# Side-chain swaps in an antibody against lumazine synthase

The antibody Fv studied here covers a largely helical surface of 6,7-dimethyl-8-ribityllumazine synthase from Akkermansiaceae, along with a short strand and nearby loops. All structures and binding effects described here are computed, not measured.

Target: MSSARITIVASRYNEQYTDALIENCIQELDIIMPGTRIEIVRVPGAYEVPVAVKRSIVLADKQPRVVIALGVIIKGSTDHADLIGASVTHSLQQIALDTLVPVIHEVILVNDEKQAFARCIGSALNRGREAARAATAMLELIEQPK

Starting antibody: VH: EVKLEESGGGLVQPGGSMKLSCAASGFSLGPIIIDWVRQSPEKGLEWVAEIFNFRGRLAIHYAESVKGRFTVSRDDSKSSVYLQMNSLRAEDTGIYYCSGEALYYWGQGTLVTVSA VL: QVVLTQSPGIMSASPGEKVTITCSASSSVDWMYWFQQKPGTSPKLWIYSTSDLVSGVPARFRGSGSGTSYSLTISRMEAEDAATYYCQQDDDDSLTFGGGTKLEIK

Co-folded model of the target and the binder:
């Protein structure tokens, strides 16, 4: 069994919640894919995530098999939350299509800190753990013989 | 396994007081969101109050209909959240639920009846 | 404060029928949440963030909408779907529910 390489690109803005997304994602990866090589790249905000994802694929010495994009946009904390969310979503999809490297999109947009807590720290609907499960599913898909 | 259990309901006269408890198991109360939601035939589901605590940030919010009369508190040693209800009115009658993680987990509810 | 108005208040559907329950908001909201409640039980979160099904919710359920207009759809009614459904929005410091839609099986 070969060790997979996964890069996590995560924003810093709303750090209390984005740190929790990363922690939960890594914990779940350790459970379902022990021994996976994980590299973490931090960027200032969600808007900077797509360029760092593309750099991690195109300019890396060793290309990741899957990239996980994490971030938290709280609508009440920025006037342009919807615009940023839409831009990130479109850009991440395009990068995945252009490079054929799966990009797991969990740069989440929520109304308030209560929803950020539920998605980043809570146990039931945790988007960090879901990101790990999605990454594993995509890794299994791309490792299949054609 | 996360479990929430409400207790403390019963019959009370208008102007009276009552304290409801929400006992939590299966998670720590350190980082917590608990909402109190009540239900009556007349008003359906109605949000009452919220306690949110995370990494030194404590926020407590109340619905306008209960502000000044209801107080939320917590006791970490008992893994419990409380709703102190004062100056009760007939319109406060209903089943009171505690709910966790942004309304994902629900207890069974406890009935509060405010009647002369 | 956002007022949520559900329609219809009560409806009946035969097994296999498509069911649509609507929720109108008095002002634009970003996401709608849906709860199912059966008599004698607590509400259950059924659909979150407008369209995401809670784990264990049958795939015949769908949530959709934006702005002030949202809906819950059951593609093929089943007897176990008979319940009251509530919409809910969670805008900053303002958490409100719709009045409910009682769905009965014919």

Numbering is sequential along each chain, and residues without a heavy-chain or light-chain label are the target's. Each variant is built from and compared with the baseline, the best design so far.

## Heavy-chain A102E

Heavy-chain A102, in CDR-H3, rests against target K114. What does a longer, acidic side chain do here?

Predicted binding is much stronger, and the swap joins the baseline. The glutamate hydrogen-bonds to Q115 and forms a salt bridge with R119, probably helping by reaching polar partners that alanine cannot.

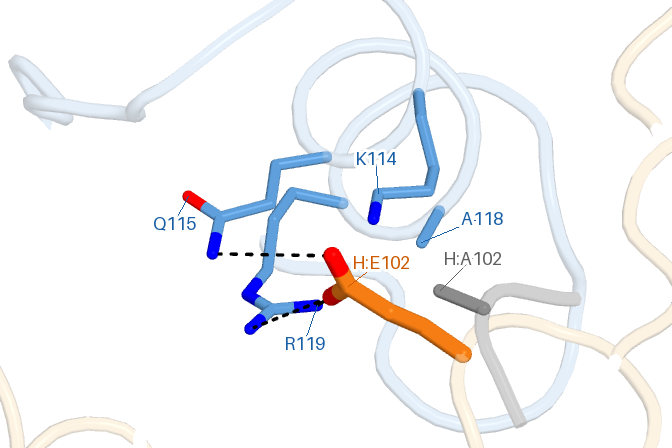
Heavy-chain A102E, old side chain in gray and new in orange, with target K114, Q115, A118 and R119 in blue. Only one of the repeated predictions is pictured each time, with dashes for its possible hydrogen bonds; the discussion ignores those that don't recur across predictions.

## Heavy-chain I32K and F52L, light-chain D90E

Heavy-chain I32 (CDR-H1) touches F117, heavy-chain F52 (CDR-H2) lies against E113, K114 and F117, and light-chain D90 (CDR-L3) grazes N111, K114 and Q115. How does replacing all three fare?

Predicted affinity decreases sharply. The glutamate gains a salt bridge to K114, but the lysine only brushes F117 and the leucine keeps no stable contact. Lost nonpolar packing may outweigh the new charge pair.

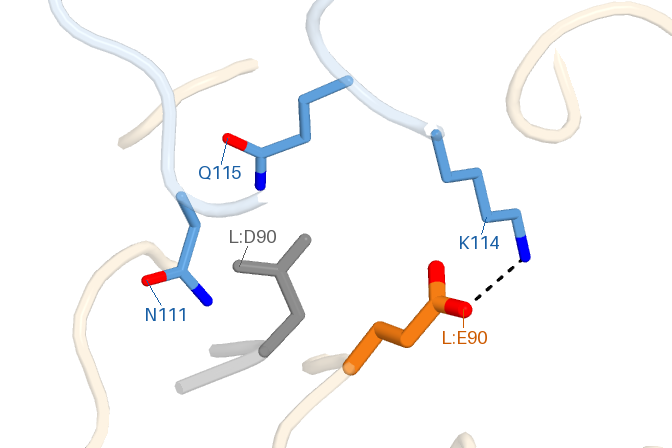
Light-chain D90E with target N111, K114 and Q115.

## Heavy-chain L29Y, light-chain W31E

Heavy-chain L29 (CDR-H1) touches F117, while light-chain W31 (CDR-L1) covers L109, V110 and N111. What follows when one loop gains a ring and another loses one?

The variant comes out ahead in the prediction and becomes the baseline. The tyrosine spans F117, I121 and G122 and hydrogen-bonds to S123, while the glutamate trades packing for a hydrogen bond to Q115. Either swap could supply the gain.

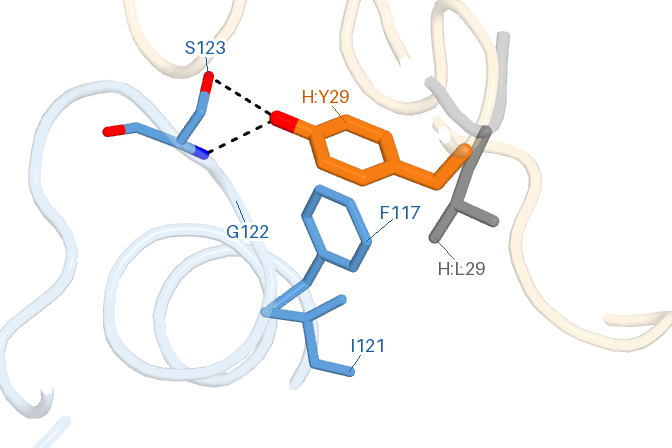
Heavy-chain L29Y with target F117, I121, G122 and S123.

## Light-chain D30F, Y48W and D92G

In the light chain, D30 (CDR-L1) pairs with target K75, and D92 (CDR-L3) has no lasting contact. Light-chain Y48, in the framework, lies on R119 and L125 and hydrogen-bonds to R127. How do these swaps combine?

The variant is predicted to bind more tightly, and all three carry forward. Phenylalanine covers K75 and the L109–N111 stretch vacated earlier, tryptophan spreads over R119, L125, R127 and E130, and glycine only skims the target. Light-chain E31 also gains a salt bridge to R119. Broader packing plausibly contributes.

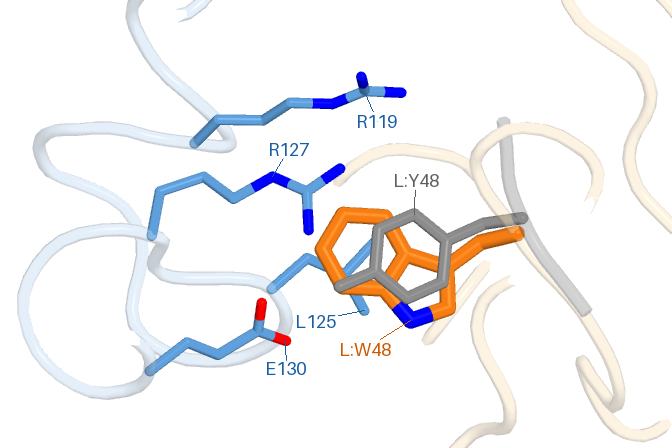
Light-chain Y48W with target R119, L125, R127 and E130.

## Heavy-chain I32A, light-chain W48Y

Heavy-chain I32 touches F117, and light-chain W48 spans R119, L125, R127 and E130. What happens when both shrink?

The pair is predicted to be harmless but brings no gain, so the baseline stays. Alanine still reaches F117, and tyrosine keeps R119 and L125 while hydrogen-bonding to R127. Either ring appears to serve.

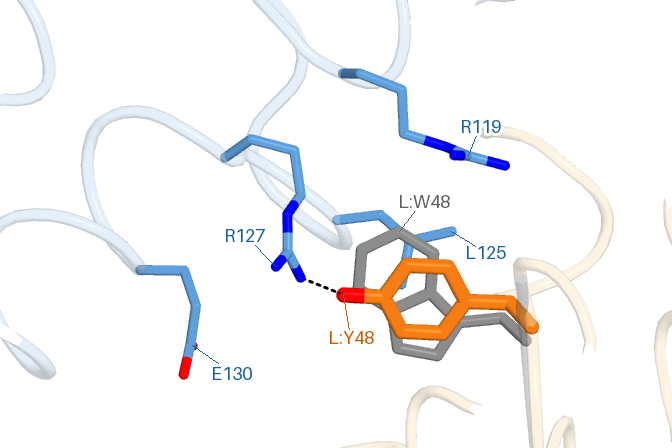
Light-chain W48Y with target R119, L125, R127 and E130.

## Light-chain F30L and W48V

Light-chain F30 covers K75 and L109–N111, and light-chain W48 covers the patch around L125. How do aliphatic side chains compare?

Predicted binding is weaker. Leucine holds L109–N111 but loses K75, and valine scarcely reaches L125. Hydrophobicity without the breadth of a ring seems insufficient at one or both sites.

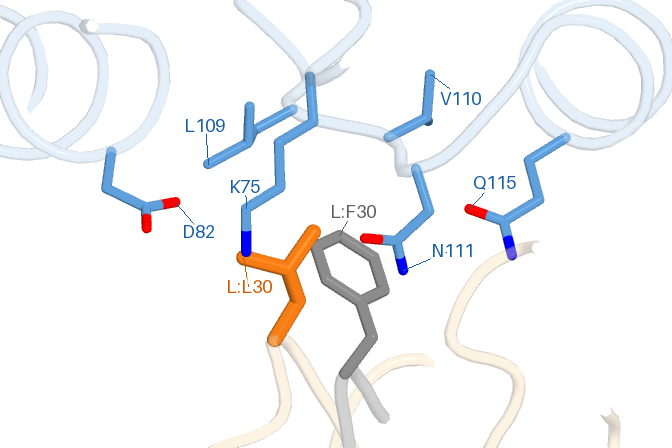
Light-chain F30L with target K75, L109, V110 and N111.

## Heavy-chain E102H, light-chain Y33N and W48Q

Heavy-chain E102 and light-chain Y33 (CDR-L1) both bond to Q115 and R119, and light-chain W48 also lies on R119. What do other polar residues make of this site?

The variant falls far behind in the prediction. Histidine merely rests on Q115, asparagine loses steady contact, and glutamine keeps only L125. All three release R119, a likely source of the loss.

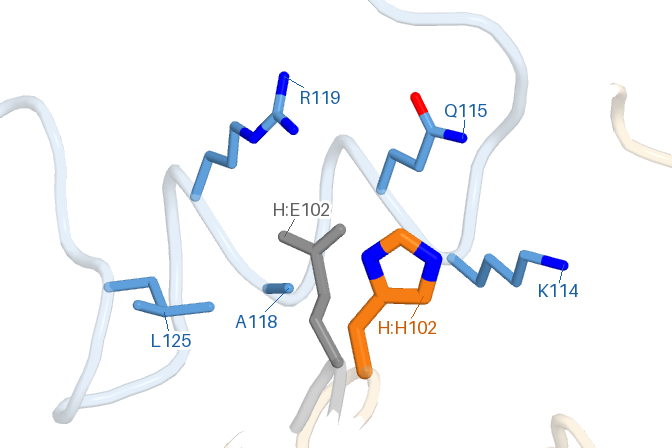
Heavy-chain E102H with target Q115, A118, R119 and L125.

## Light-chain D91H

Light-chain D91, in CDR-L3, just brushes N111. Does its charge matter?

Predicted affinity is essentially unchanged, and the baseline stays. Histidine makes the same glancing contact, suggesting a peripheral position.

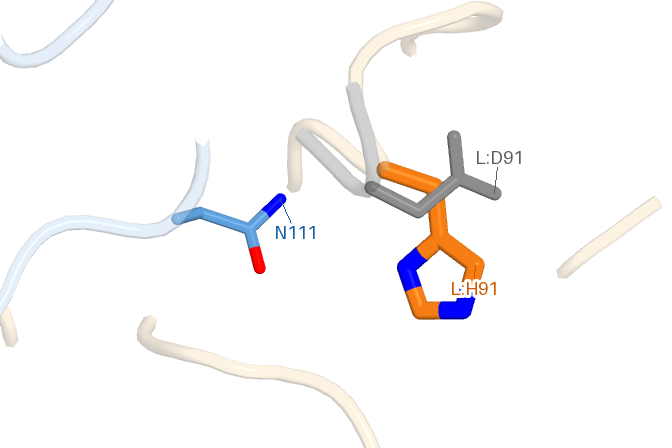
Light-chain D91H with target N111.

## Heavy-chain E50Y and R57K

In CDR-H2, heavy-chain E50 forms a salt bridge with K114, and heavy-chain R57 forms one with E113. What is the effect of changing both?

Predicted binding holds level, and neither swap is kept. Lysine preserves the E113 bridge, while tyrosine lies against K114 without one. That charge pair looks dispensable when packing remains.

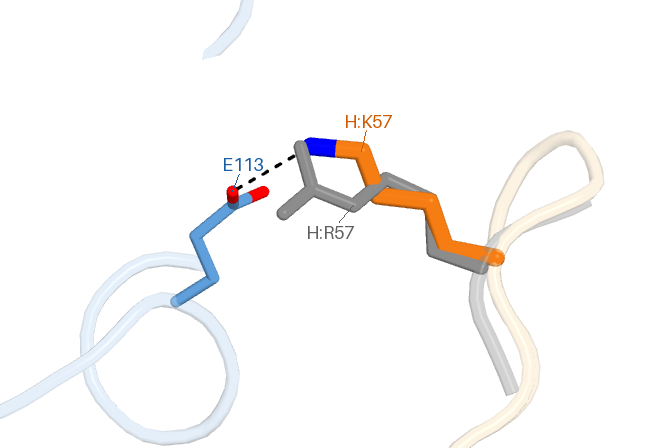
Heavy-chain R57K with target E113.

## Light-chain L95V

Light-chain L95, in CDR-L3, lightly touches K114. What does shortening it do?

The swap is predicted to be harmless, though it is not adopted. Valine makes no stable contact, but there was probably little to lose.

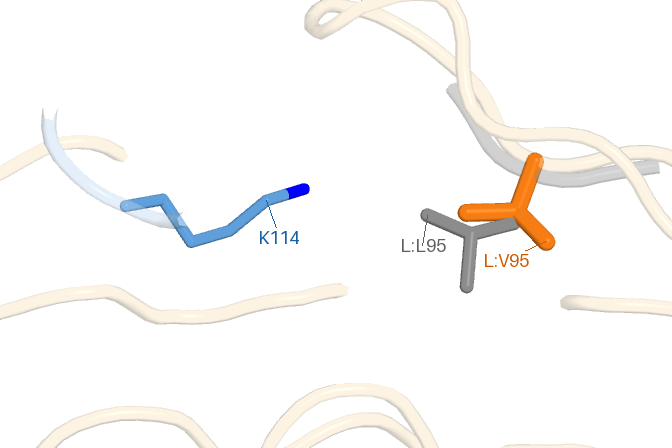
Light-chain L95V with target K114.

## Heavy-chain Y105L, light-chain G92A

Heavy-chain Y105 (CDR-H3) hydrogen-bonds to S123 and rests on A124, while light-chain G92 skims N111, D112 and K114. How does this pair fare?

Predicted affinity decreases. Leucine, lacking both ring and hydroxyl, loses the tyrosine's contacts, and alanine grazes only N111. The tyrosine's loss is the likelier cause, though it is not tested alone.

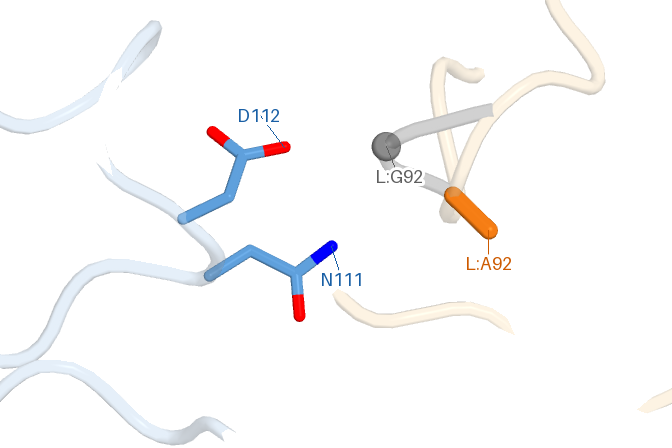
Light-chain G92A with target N111 and D112.

## Light-chain F30D and W48I

Light-chain F30 lies across K75 and L109–N111, and light-chain W48 across the L125 patch. How do an acid and a branched side chain compare?

The variant is predicted to bind much more weakly. Aspartate restores the K75 salt bridge but gives up the packing, and isoleucine only grazes R119, L125 and R127. One charge pair apparently cannot replace two broad contacts.

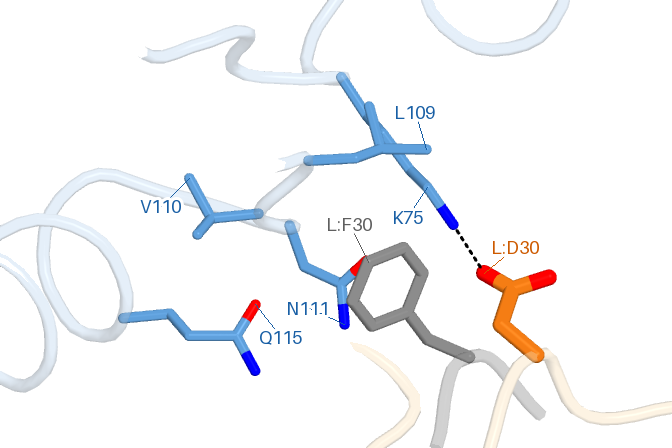
Light-chain F30D with target K75, L109, V110 and N111.

## Heavy-chain F54S and R57G, light-chain D52Y

Heavy-chain F54 (CDR-H2) sits against Y17, F117 and I121. Heavy-chain R57 pairs with E113, and light-chain D52 (CDR-L2) pairs with R127 near the like-charged E130. What follows from replacing them?

Predicted binding is far weaker. Serine leaves the hydrophobic cluster, glycine loses E113, and tyrosine rests on R127 without a salt bridge. Both the lost ring and the lost charge pairs may contribute.

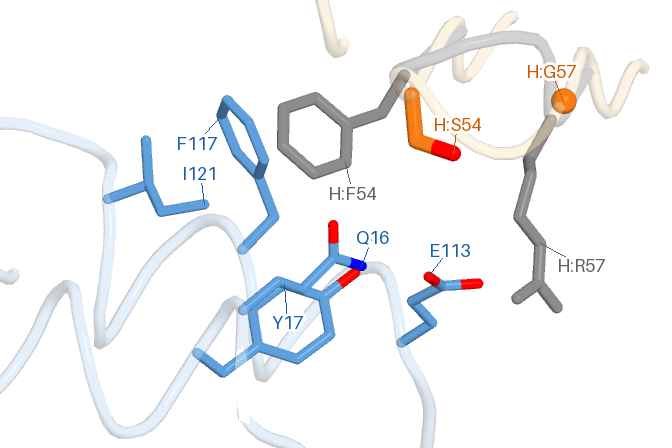
Heavy-chain F54S and R57G with target Y17, E113, F117 and I121.

## Heavy-chain F52D and E101Y, light-chain F30T

Heavy-chain F52 covers E113, K114 and F117, heavy-chain E101 (CDR-H3) hydrogen-bonds to the backbone of S123 and A124, and light-chain F30 covers K75 and L109–N111. How does the interface respond?

The variant comes out far behind in the prediction. No reliable binding arrangement emerges, so contacts cannot explain the result.

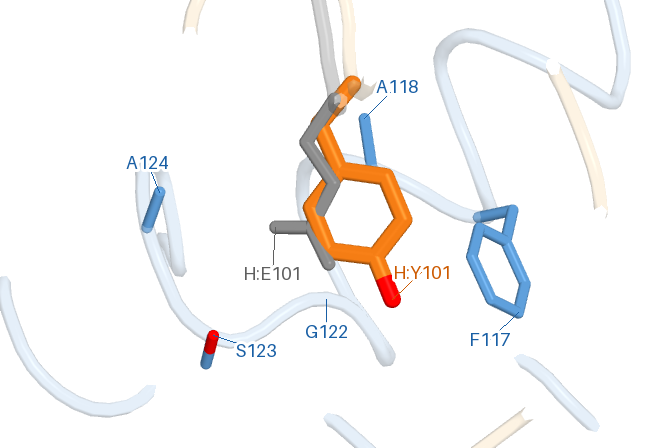
Heavy-chain E101Y with target G122, S123 and A124.

## Heavy-chain Y29L and E102D, light-chain Y33H

Heavy-chain Y29 spans F117 and I121–S123, while heavy-chain E102 and light-chain Y33 bond to Q115 and R119. What do smaller side chains do?

Together they are predicted to be very harmful. Leucine loses steady contact and histidine hardly reaches R119. Aspartate forms salt bridges with K114 and R119, but Q115 loses its hydrogen bonds to both these positions and to light-chain E31. Reach may matter as well as charge.

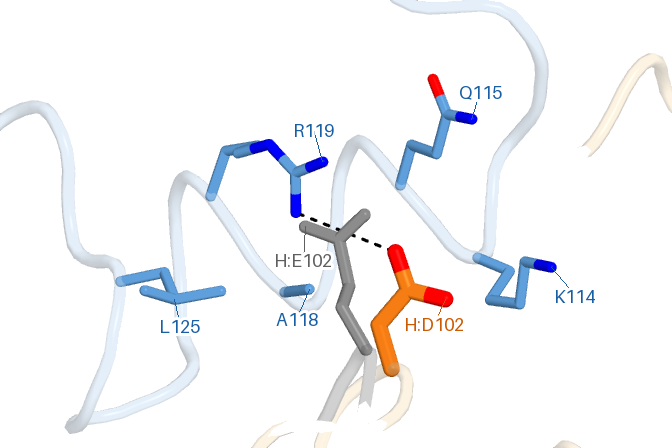
Heavy-chain E102D with target K114, Q115 and R119.

## Heavy-chain E102T and Y104K, light-chain E31Y

Heavy-chain E102 and light-chain E31 each bond to Q115 and R119, and heavy-chain Y104 (CDR-H3) touches A124. What happens when all three change?

Predicted affinity drops steeply. Threonine rests on K114 and A118, lysine on A124 and L125, and tyrosine on L109, bonding to its backbone. R119 loses both acidic partners, which the new contacts apparently cannot offset.

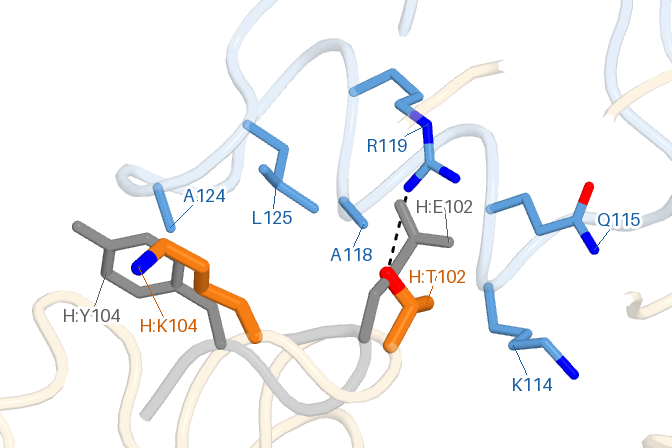
Heavy-chain E102T and Y104K with target Q115, R119, A124 and L125.

## Heavy-chain I32A, light-chain F30D and W48Y

Heavy-chain I32 touches F117, light-chain F30 covers K75 and L109–N111, and light-chain W48 covers the L125 patch. How does this combination fare?

It is predicted to bind more weakly. Alanine and tyrosine keep much of the packing, but aspartate only brushes K75 and N111. Since the other two swaps were neutral as a pair, the loss points to light-chain F30D.

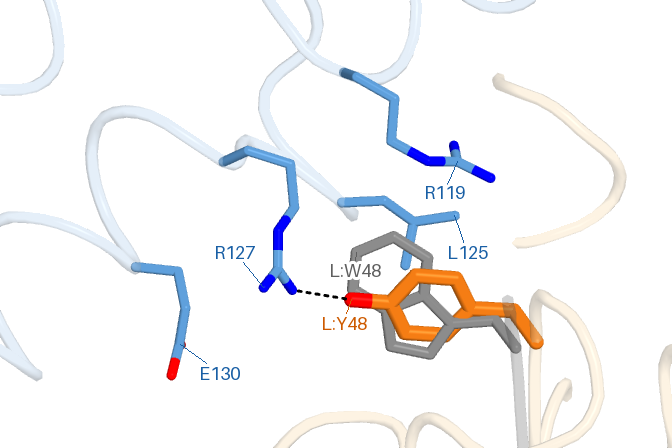
Light-chain W48Y with target R119, L125, R127 and E130.

## What this target wants

The best design carries heavy-chain L29Y and A102E with light-chain D30F, W31E, Y48W and D92G. Its modelled interface is confident, and its predicted binding is far stronger than the starting antibody's.

Final antibody: VH: EVKLEESGGGLVQPGGSMKLSCAASGFSYGPIIIDWVRQSPEKGLEWVAEIFNFRGRLAIHYAESVKGRFTVSRDDSKSSVYLQMNSLRAEDTGIYYCSGEELYYWGQGTLVTVSA VL: QVVLTQSPGIMSASPGEKVTITCSASSSVFEMYWFQQKPGTSPKLWIWSTSDLVSGVPARFRGSGSGTSYSLTISRMEAEDAATYYCQQDDGDSLTFGGGTKLEIK

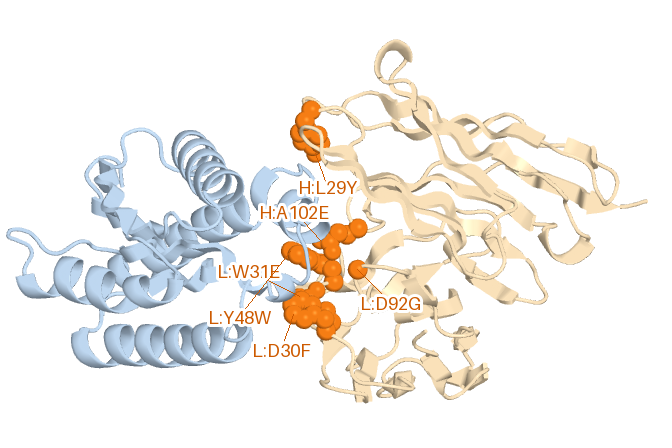
The final complex, target in pale blue and antibody in pale orange, with side chains that differ from the start as orange spheres.

The predictions favor a polar center facing target Q115 and R119. Glutamate at heavy-chain 102 has the clearest support, joined by glutamate at light-chain 31 and tyrosine at light-chain 33.

Around that center they favor aromatic rings: phenylalanine at light-chain 30 over L109–N111, tryptophan or tyrosine at light-chain 48 over L125, and heavy-chain Y29, F52 and F54 around F117. Heavy-chain E101 and Y105 hold the S123 loop, and a basic residue at heavy-chain 57 meets E113. Most of these preferences rest on combined swaps.

Light-chain 91 and 95 and heavy-chain 50 tolerate the changes tried. The predictions argue against stripping partners from Q115 and R119, or trading broad aromatic contacts for small side chains, even when a new salt bridge forms.